Refining a minibinder against a bacterial DUF3782 domain-containing protein

The target is a bacterial DUF3782 domain-containing protein: MEVVSSSVRVSKEGKHLEIDVLAYTNGELNTAYIVEVKSHAREESITQLKSILQRFRSFFSEHKDKKLYGILASVDLSNELREKILQEGFYVARIHDQVFELDIPDNFQPRPY

The starting binder is: SLKKRIIRILKRLGKAAIKKFEKAMKKEKKGGKKGKKKYEKIIKKAFKKVVALYLKIFLLEKQAQ

In silico complex, binder last:
């Protein structure tokens, strides 16, 4: 079963987590994708996504055993920042040549959390 | 084919989103701090919908494999 939810907000013990898009599947794949969406991504965007991924399991115990991957989605994205996002092991989602794409170059290795 | 249909939908959403983003970014430049914040929200909301639609299709394709 596949679930995609937008604008996910959860509170636990006075602490808050906000996720722009959460997508997951159960069973064999047993994977979750945590997405932060920006109009104009910055290096701070990478730090923010890292923090969300590191905190995710404490808010979502039902997903504790899942592999977690991060996606940074941005409308405006420099080539320099794109390389930094990929080097951190996050997927890049963008509009390129007037087409939405998940940017997966041949040597890309996504980092599971 | 299903793949071609998905690509066509994403192209349509992408083109509409690009035009909306270009208009909002132009006003963001002119509007200073307040204008930037207003149009940044509009841009983010529109792109969030595109991303969610893409991931729904992406997960269905992974399941079909």
């Amino acid at each position: 079963m596949e679930v995609v939810s937008s604008s996910v907000r959860v509170s636990k013990e006075g602490k808050h987590l906000e996720i722009d898009v959460l997508a997951y599947t159960n069973g064999e794949l047993n994977t979750a994708y945590i997405v932060e969406v920006k109009s104009h991504a910055r290096e701070e965007s990478i730090t923010q996504l890292k923090s969300i991924l590191q905190r995710f399991r404490s808010f979502f115990s039902e997903h504790k055993d899942k592999k977690l991957y991060g996606i940074l989605a941005s409308v405006d994205l420099s080539n320099e920042l794109r390389e930094k996002i990929l080097q951190e092991g996050f997927y890049v989602a963008r509009i390129h040549d007037q087409v939405f794409e998940l940017d997966i170059p041949d040597n890309f290795q996504p980092r599971p959390y | 084919s299903l793949k071609k249909r998905i690509i066509r939908i994403l192209k349509r959403l992408g083109k509409a989103a690009i035009k909306k983003f270009e208009k909002a970014m132009k006003k963001e430049k002119k509007g200073g701090k307040k204008g930037k914040k207003k149009y940044e929200k509009i841009i983010k909301k529109a792109f969030k919908k595109v991303v969610a639609l893409y991931l729904k299709i992406f997960l269905l394709e992974k399941q079909a494999q």

All structures and outcomes here are computed rather than measured, so every verdict on binding is a prediction drawn from a modelled interface.

The first step makes K15T, M25I, K36D and K48Y in the binder. Lys48 forms a salt bridge with target Asp20 and a hydrogen bond with Ser7. Lys15 grazes target Gln98, Lys36 lies near the like charge of target Arg42, and Met25 has no lasting partner. The result is a predicted loss, and the starting design remains the incumbent. The variant cannot be placed reliably, perhaps in part because tyrosine cannot replace the charge of Lys48.

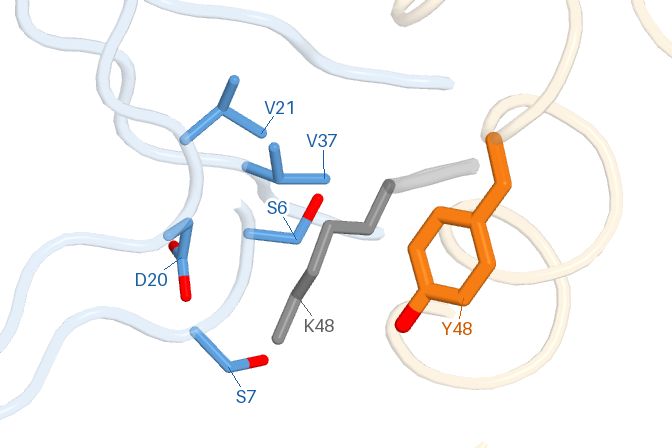
K48Y, laid onto the earlier pose near target Ser7 and Asp20, with the old side chain gray, the new one orange and target residues blue. Each close-up shows one of several predicted models, with close polar atoms joined by dashes; the text goes by what most predictions agree on, which may be fewer bonds.

Step two makes V50I and L55F in the second helix, where Val50 touches target Phe100 and Leu55 touches target Ala23 and Ile71. A predicted loss follows. Both changes add bulk, but without a dependable pose neither can be singled out.

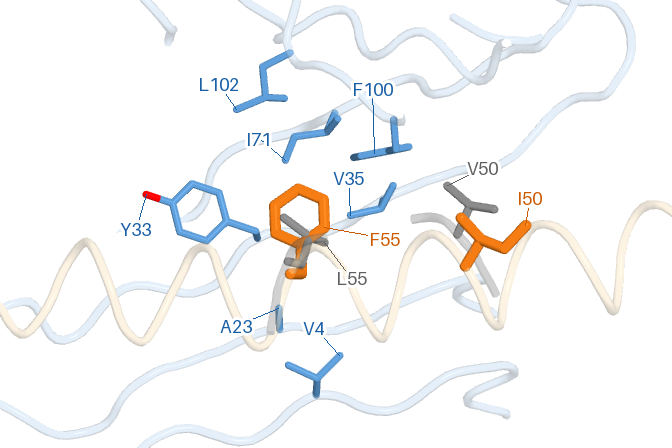
L55F and V50I beside target Ala23, Ile71 and Phe100.

Step three combines K48R, L59F and K62I. Lys48 pairs with target Asp20, Leu59 lies against target Glu2, Ala23, Tyr24 and Tyr33, and Lys62 meets target Leu29. This is a predicted loss. Arginine preserves the charge at position 48, yet the binder's placement is uncertain, leaving the cause open.

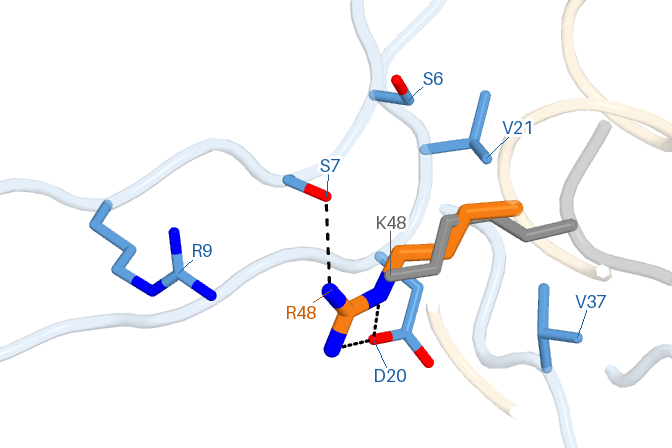
K48R near target Ser7, Arg9 and Asp20.

Step four makes M25K, K44R and L60K. Met25 has no regular contact, Lys44 pairs with target Asp20 and touches Val37, and Leu60 rests on target Glu2. The outcome is a predicted gain, and all three changes enter the incumbent. Arg44 keeps the salt bridge and adds a hydrogen bond to the backbone of target Val37. Its broad guanidinium group can serve both partners, a plausible source of the gain, though the new lysines may also help by replacing hydrophobic side chains that lack hydrophobic target partners.

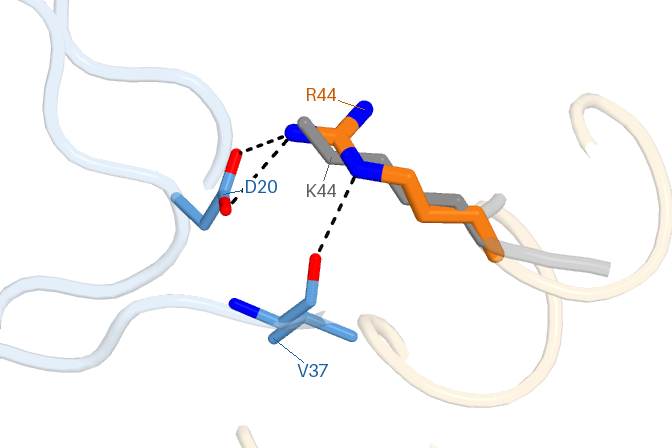
K44R with target Asp20 and Val37.

Step five tries A52V and L59F. Ala52 just reaches target Val4, Ser6 and Val21, while Leu59 covers the patch around target Ala23. The pair gives a predicted loss. Val52 settles against target Val4 and Val21, but Phe59 holds only target Tyr33, and binder Phe58 leaves target Tyr33 and Leu102. In this setting the new ring seems to unsettle its neighbors.

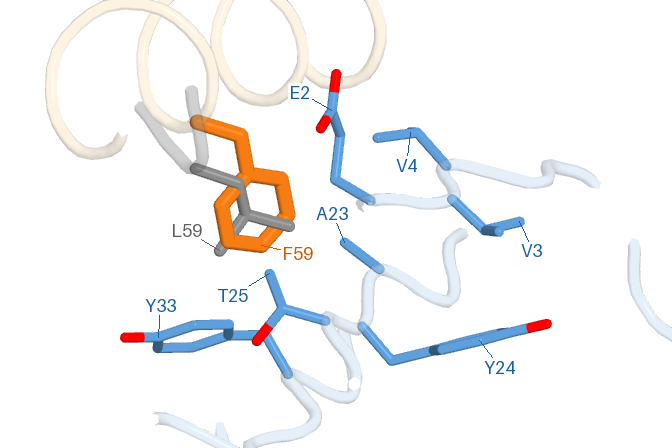
L59F among target Glu2, Ala23, Tyr24 and Tyr33.

Step six makes F47Y, K48R, A52F and K62Q. Phe47 occupies a largely hydrophobic site that includes target Val37, Ala73, Val75, Ile95 and Phe100. Lys48, Ala52 and Lys62 face target Asp20, Val4 and Leu29, respectively. The predicted loss is large. Tyr47 adds hydrogen bonds to the backbone of target Ala93 and Ile95, Phe52 meets target Val4 and Ser5, and binder Leu55 loses target Ile71. Burying a hydroxyl or fitting a ring at position 52 may cost more than the new contacts repay.

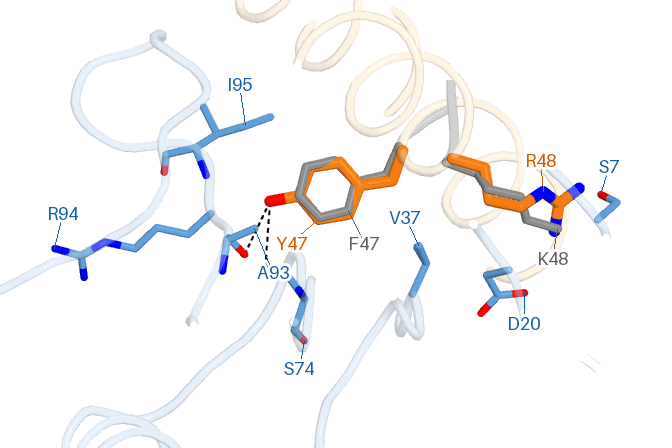
F47Y and K48R with target Asp20, Ala93 and Ile95.

Step seven pairs V51F with A52V. Val51 sits on target Val35 and Phe100, and Ala52 skims target Val4. The variant shows a predicted loss. Phe51 extends to target Val21, Ile71, Ala73 and Ala93, but binder Lys11, Phe21 and Leu55 each lose a partner. A large ring here may prop the helices away from the target.

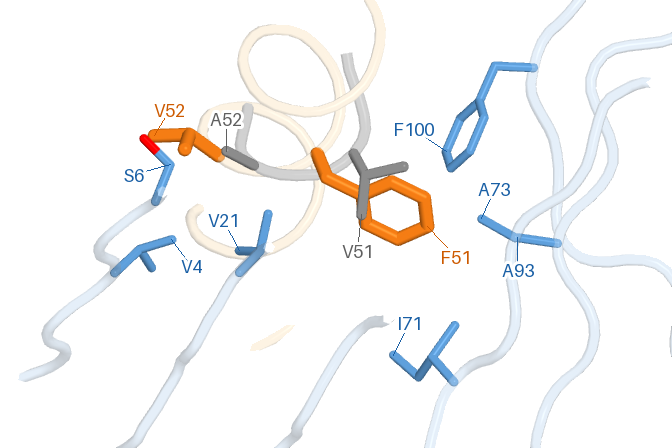
V51F and A52V near target Val4, Val21, Ile71 and Phe100.

Step eight makes I18L, L55E, L59V and K60R. Ile18 touches target Ile95 and Gln98, Leu55 and Leu59 share target Ala23, and Lys60 touches target Glu2. A large predicted loss results, with no trustworthy pose. Glu55 is the likeliest culprit, since it would press a charge against a nonpolar surface, but its effect is not isolated.

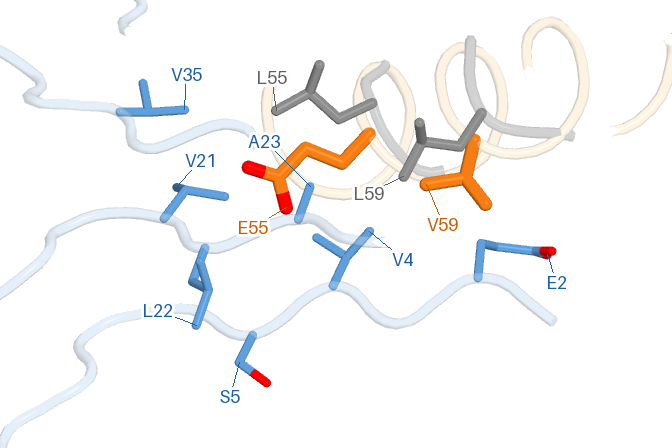
L55E and L59V, laid onto the earlier pose near target Val4, Val21 and Ala23.

Step nine makes G14I, F47L, Y54F and F58M. Gly14 scarcely reaches target Phe100, which both Phe47 and Tyr54 lie against, and Phe58 touches target Tyr33 and Leu102. Predicted binding is essentially unchanged, so the incumbent stays. Ile14 now rests on target Phe100 and Phe54 keeps the tyrosine's partners, while Leu47 and Met58 reach less of the target. Small gains and losses may cancel.

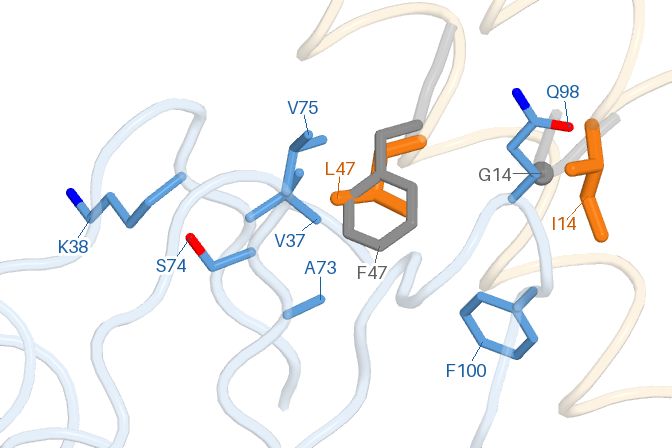
F47L and G14I with target Val37, Ala73 and Phe100.

Step ten combines F47L, A52V and Y54F. Phe47 fills the site around target Ala73, Ala52 brushes target Val4, and Tyr54 covers target Phe100 and Leu102. The prediction is about level, and nothing is kept. Leu47 holds target Val37 and Ile95, Val52 meets target Val4 and Val21, and Phe54 preserves the old contacts. Neither the ring at 47 nor the hydroxyl at 54 appears essential.

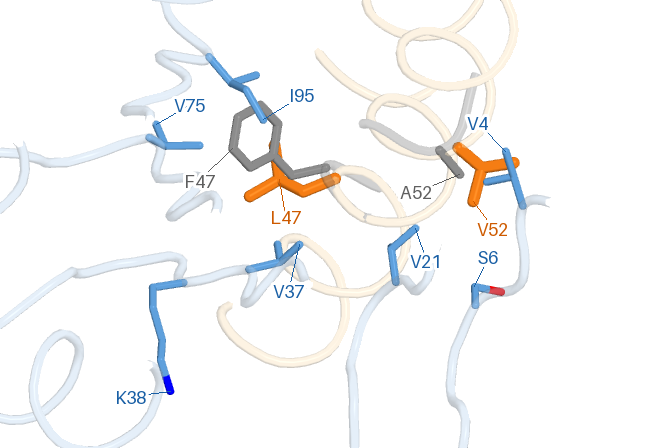
F47L and A52V with target Val4, Val21, Val37 and Ile95.

Step eleven makes K56R and K60R, replacing lysines that touch target Val4 and Glu2. Predicted binding holds steady, and the incumbent remains. Arg56 hydrogen-bonds to the backbone of target Val4, and Arg60 forms a salt bridge with target Glu2. Such bonds may bring little where water competes for the same groups.

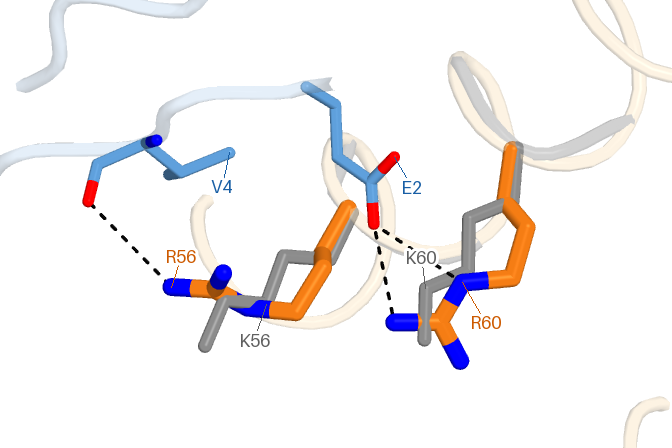
K56R and K60R with target Glu2 and Val4.

Step twelve tries I18S and K56V. Ile18 lies against target Ile95 and Gln98, and Lys56 against target Val4. There is no clear predicted gain or loss, and neither change is retained. Val56 keeps its partner while Ser18 only brushes target Ile95, suggesting that position 18 carries little of the interface.

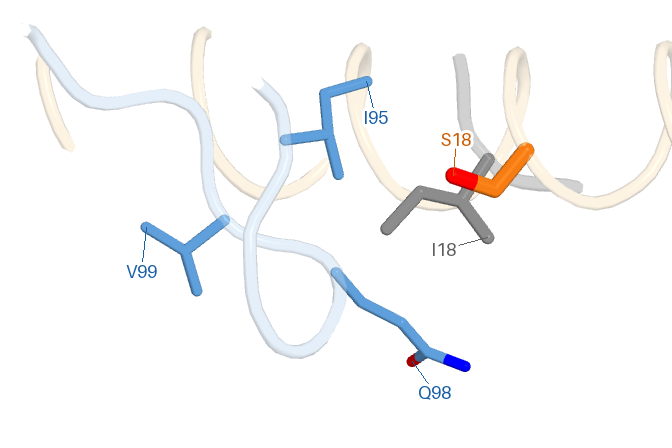
I18S near target Ile95, Gln98 and Val99.

Step thirteen joins L59F to F47L, A52V and Y54F. Leu59 covers the patch around target Ala23, while Phe47, Ala52 and Tyr54 face target Ala73, Val4 and Leu102, respectively. Together they bring a predicted loss. Phe59 touches only target Met1 and Tyr33, and Leu47 moves to target Ser39 and Val75. Since the other three changes are neutral in step ten, L59F accounts for the loss in this background, probably by altering how the helix sits.

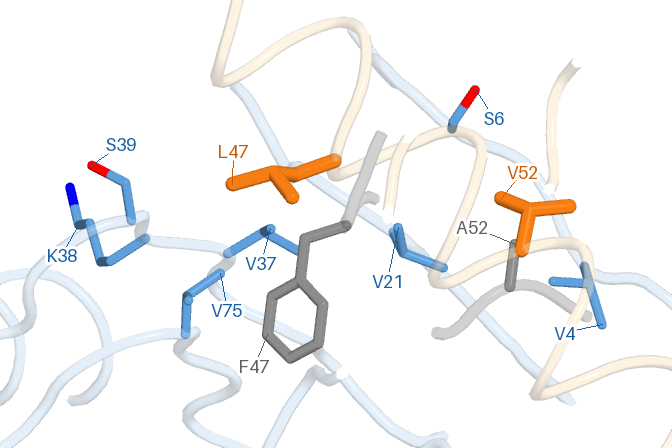
F47L and A52V near target Val4, Val21, Ser39 and Val75.

Step fourteen makes V50I, Y54V and Q63Y. Val50 and Tyr54 share target Phe100, Tyr54 also reaches target Leu102, and Gln63 hydrogen-bonds to target Thr25. The verdict is a predicted loss. Ile50 keeps its partner, but Val54 falls short of target Leu102 and Tyr63 gives up the hydrogen bond. Either could contribute.

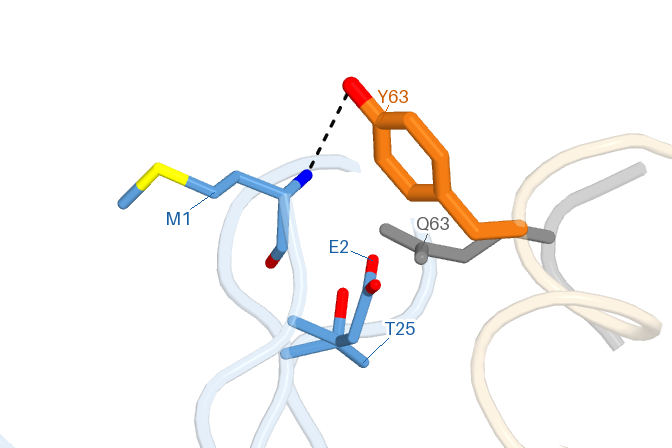
Q63Y beside target Met1, Glu2 and Thr25.

Step fifteen makes I43F and K62F, where Ile43 touches target Val75 and Lys62 touches target Leu29. This yields a predicted loss. Both rings find new partners, with Phe62 reaching target Tyr33, Ile71 and Leu102, but the binder moves and its Phe47 leaves target Val37. Bulk toward the ends of the helix may compromise the fit in the middle.

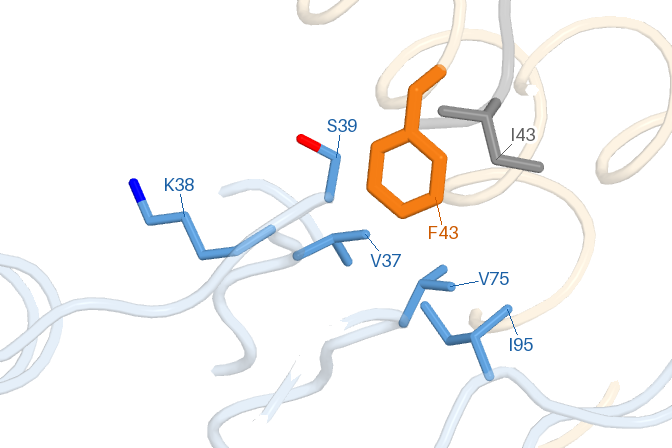
I43F with target Lys38, Ser39, Val75 and Ile95.

Step sixteen combines F58Y, L59V and Q63D. Phe58 and Leu59 both rest on target Tyr33, and Gln63 bonds to target Thr25. A predicted loss ensues. Tyr58 and Asp63 have no lasting contacts, and Val59 touches only target Met1. This end of the helix seems to lift away, perhaps because valine is too short and aspartate is repelled by target Glu2.

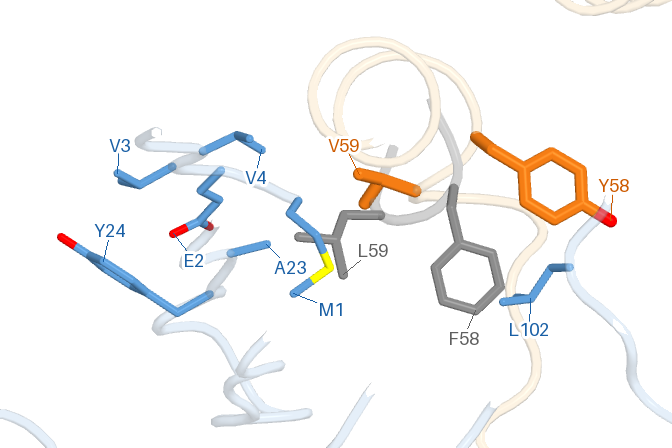
L59V and F58Y near target Met1, Glu2, Ala23 and Leu102.

Step seventeen makes E40S and Q63R. In the incumbent, Glu40 only grazes target Ser39, and Gln63 bonds to target Thr25. The predicted gain is large, and both changes are carried forward. Arg63 lies against target Met1 and forms a salt bridge with Glu2, while binder Ile7 and Leu10 come to rest on target Phe100. Ser40 still makes little contact. The salt bridge is an appealing explanation, but one to the same glutamate brings no predicted gain in step eleven, so its geometry or the removal of the Glu40 charge may matter too.

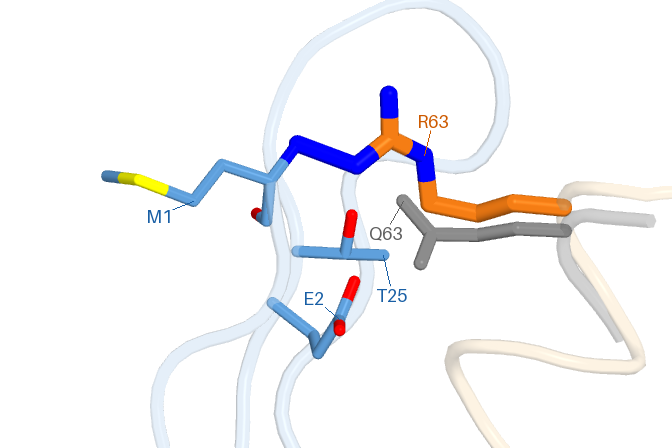
Q63R with target Met1, Glu2 and Thr25.

Step eighteen makes F21I, F47L, L55F and L59F. Phe21 touches target Val75 and Ile95, Phe47 fills the site around target Ala73, and Leu55 and Leu59 share target Ala23 and Tyr33. The set gives a predicted gain and becomes the incumbent. Ile21 keeps both partners and Leu47 keeps most. Phe55 and Phe59 both reach target Val4 while holding Ala23, and binder Glu28 gains a hydrogen bond to target His40. L55F and L59F each appear in earlier losses, so context seems decisive: smaller residues at 21 and 47, or the presence of Arg63, may let the rings settle.

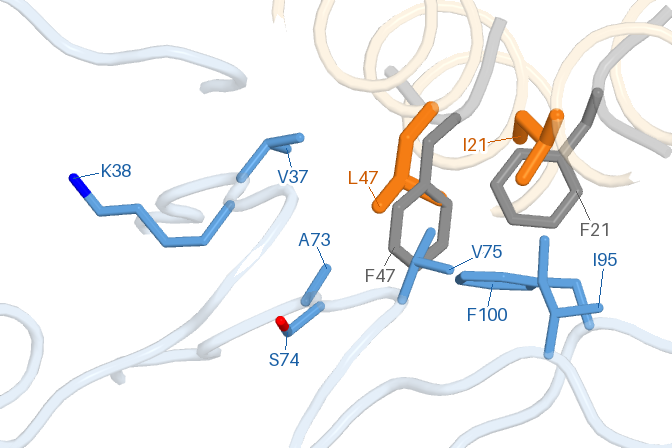
F47L and F21I with target Val37, Ala73, Val75 and Ile95.

Step nineteen tries I21F and V51A. Ile21 touches target Val75 and Ile95, and Val51 sits among target Val21, Val35 and Phe100. The result is a large predicted loss. The binder changes position, Phe21 finds no stable partner, and Ala51 retains only target Phe100. Alanine probably leaves a hollow in the interface, though the restored ring may also fit poorly.

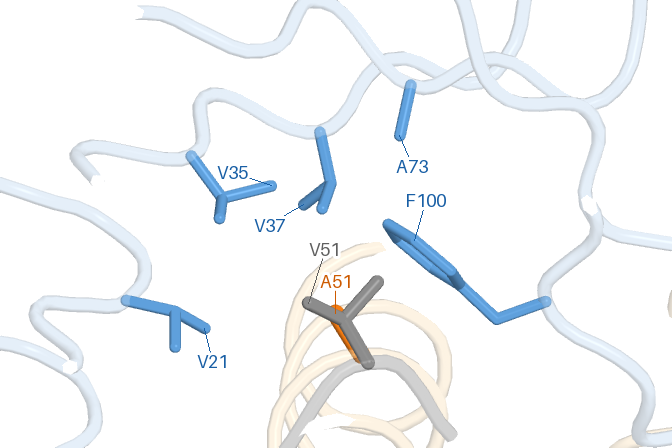
V51A near target Val21, Val35 and Phe100.

The best design is that of step eighteen, a large predicted gain over the start with a confidently modelled interface. It carries F21I, M25K, E40S, K44R, F47L, L55F, L59F, L60K and Q63R: SLKKRIIRILKRLGKAAIKKIEKAKKKEKKGGKKGKKKYSKIIRKALKKVVALYFKIFFKEKRAQ

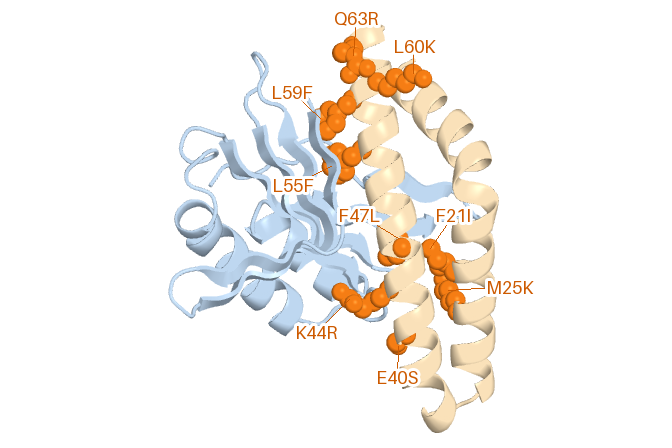
The final complex, with the target pale blue, the binder pale orange and side chains that differ from the start as orange spheres.

Against this target, the predictions favor a helix that lays a closely fitted hydrophobic face across the strands. On the binder, that means leucine or phenylalanine at 47, valine at 50 and 51, and an aromatic ring at 54 over target Phe100 and Leu102. Positions 55 and 59 suit sizeable nonpolar residues over target Ala23, with phenylalanines favored only in the combination that includes Ile21, Leu47 and Arg63. Positive charges flank this face: binder Arg44 and Lys48 near target Asp20, and binder Arg63 at target Glu2.

The predictions disfavor variants with an acid at 55 or 63, a much larger or smaller residue at 51, valine at 54 or 59, or added rings at 43, 52 or 62, although each of these comes with other changes. Extra contacts alone are a poor guide, as they often come at the expense of the existing fit.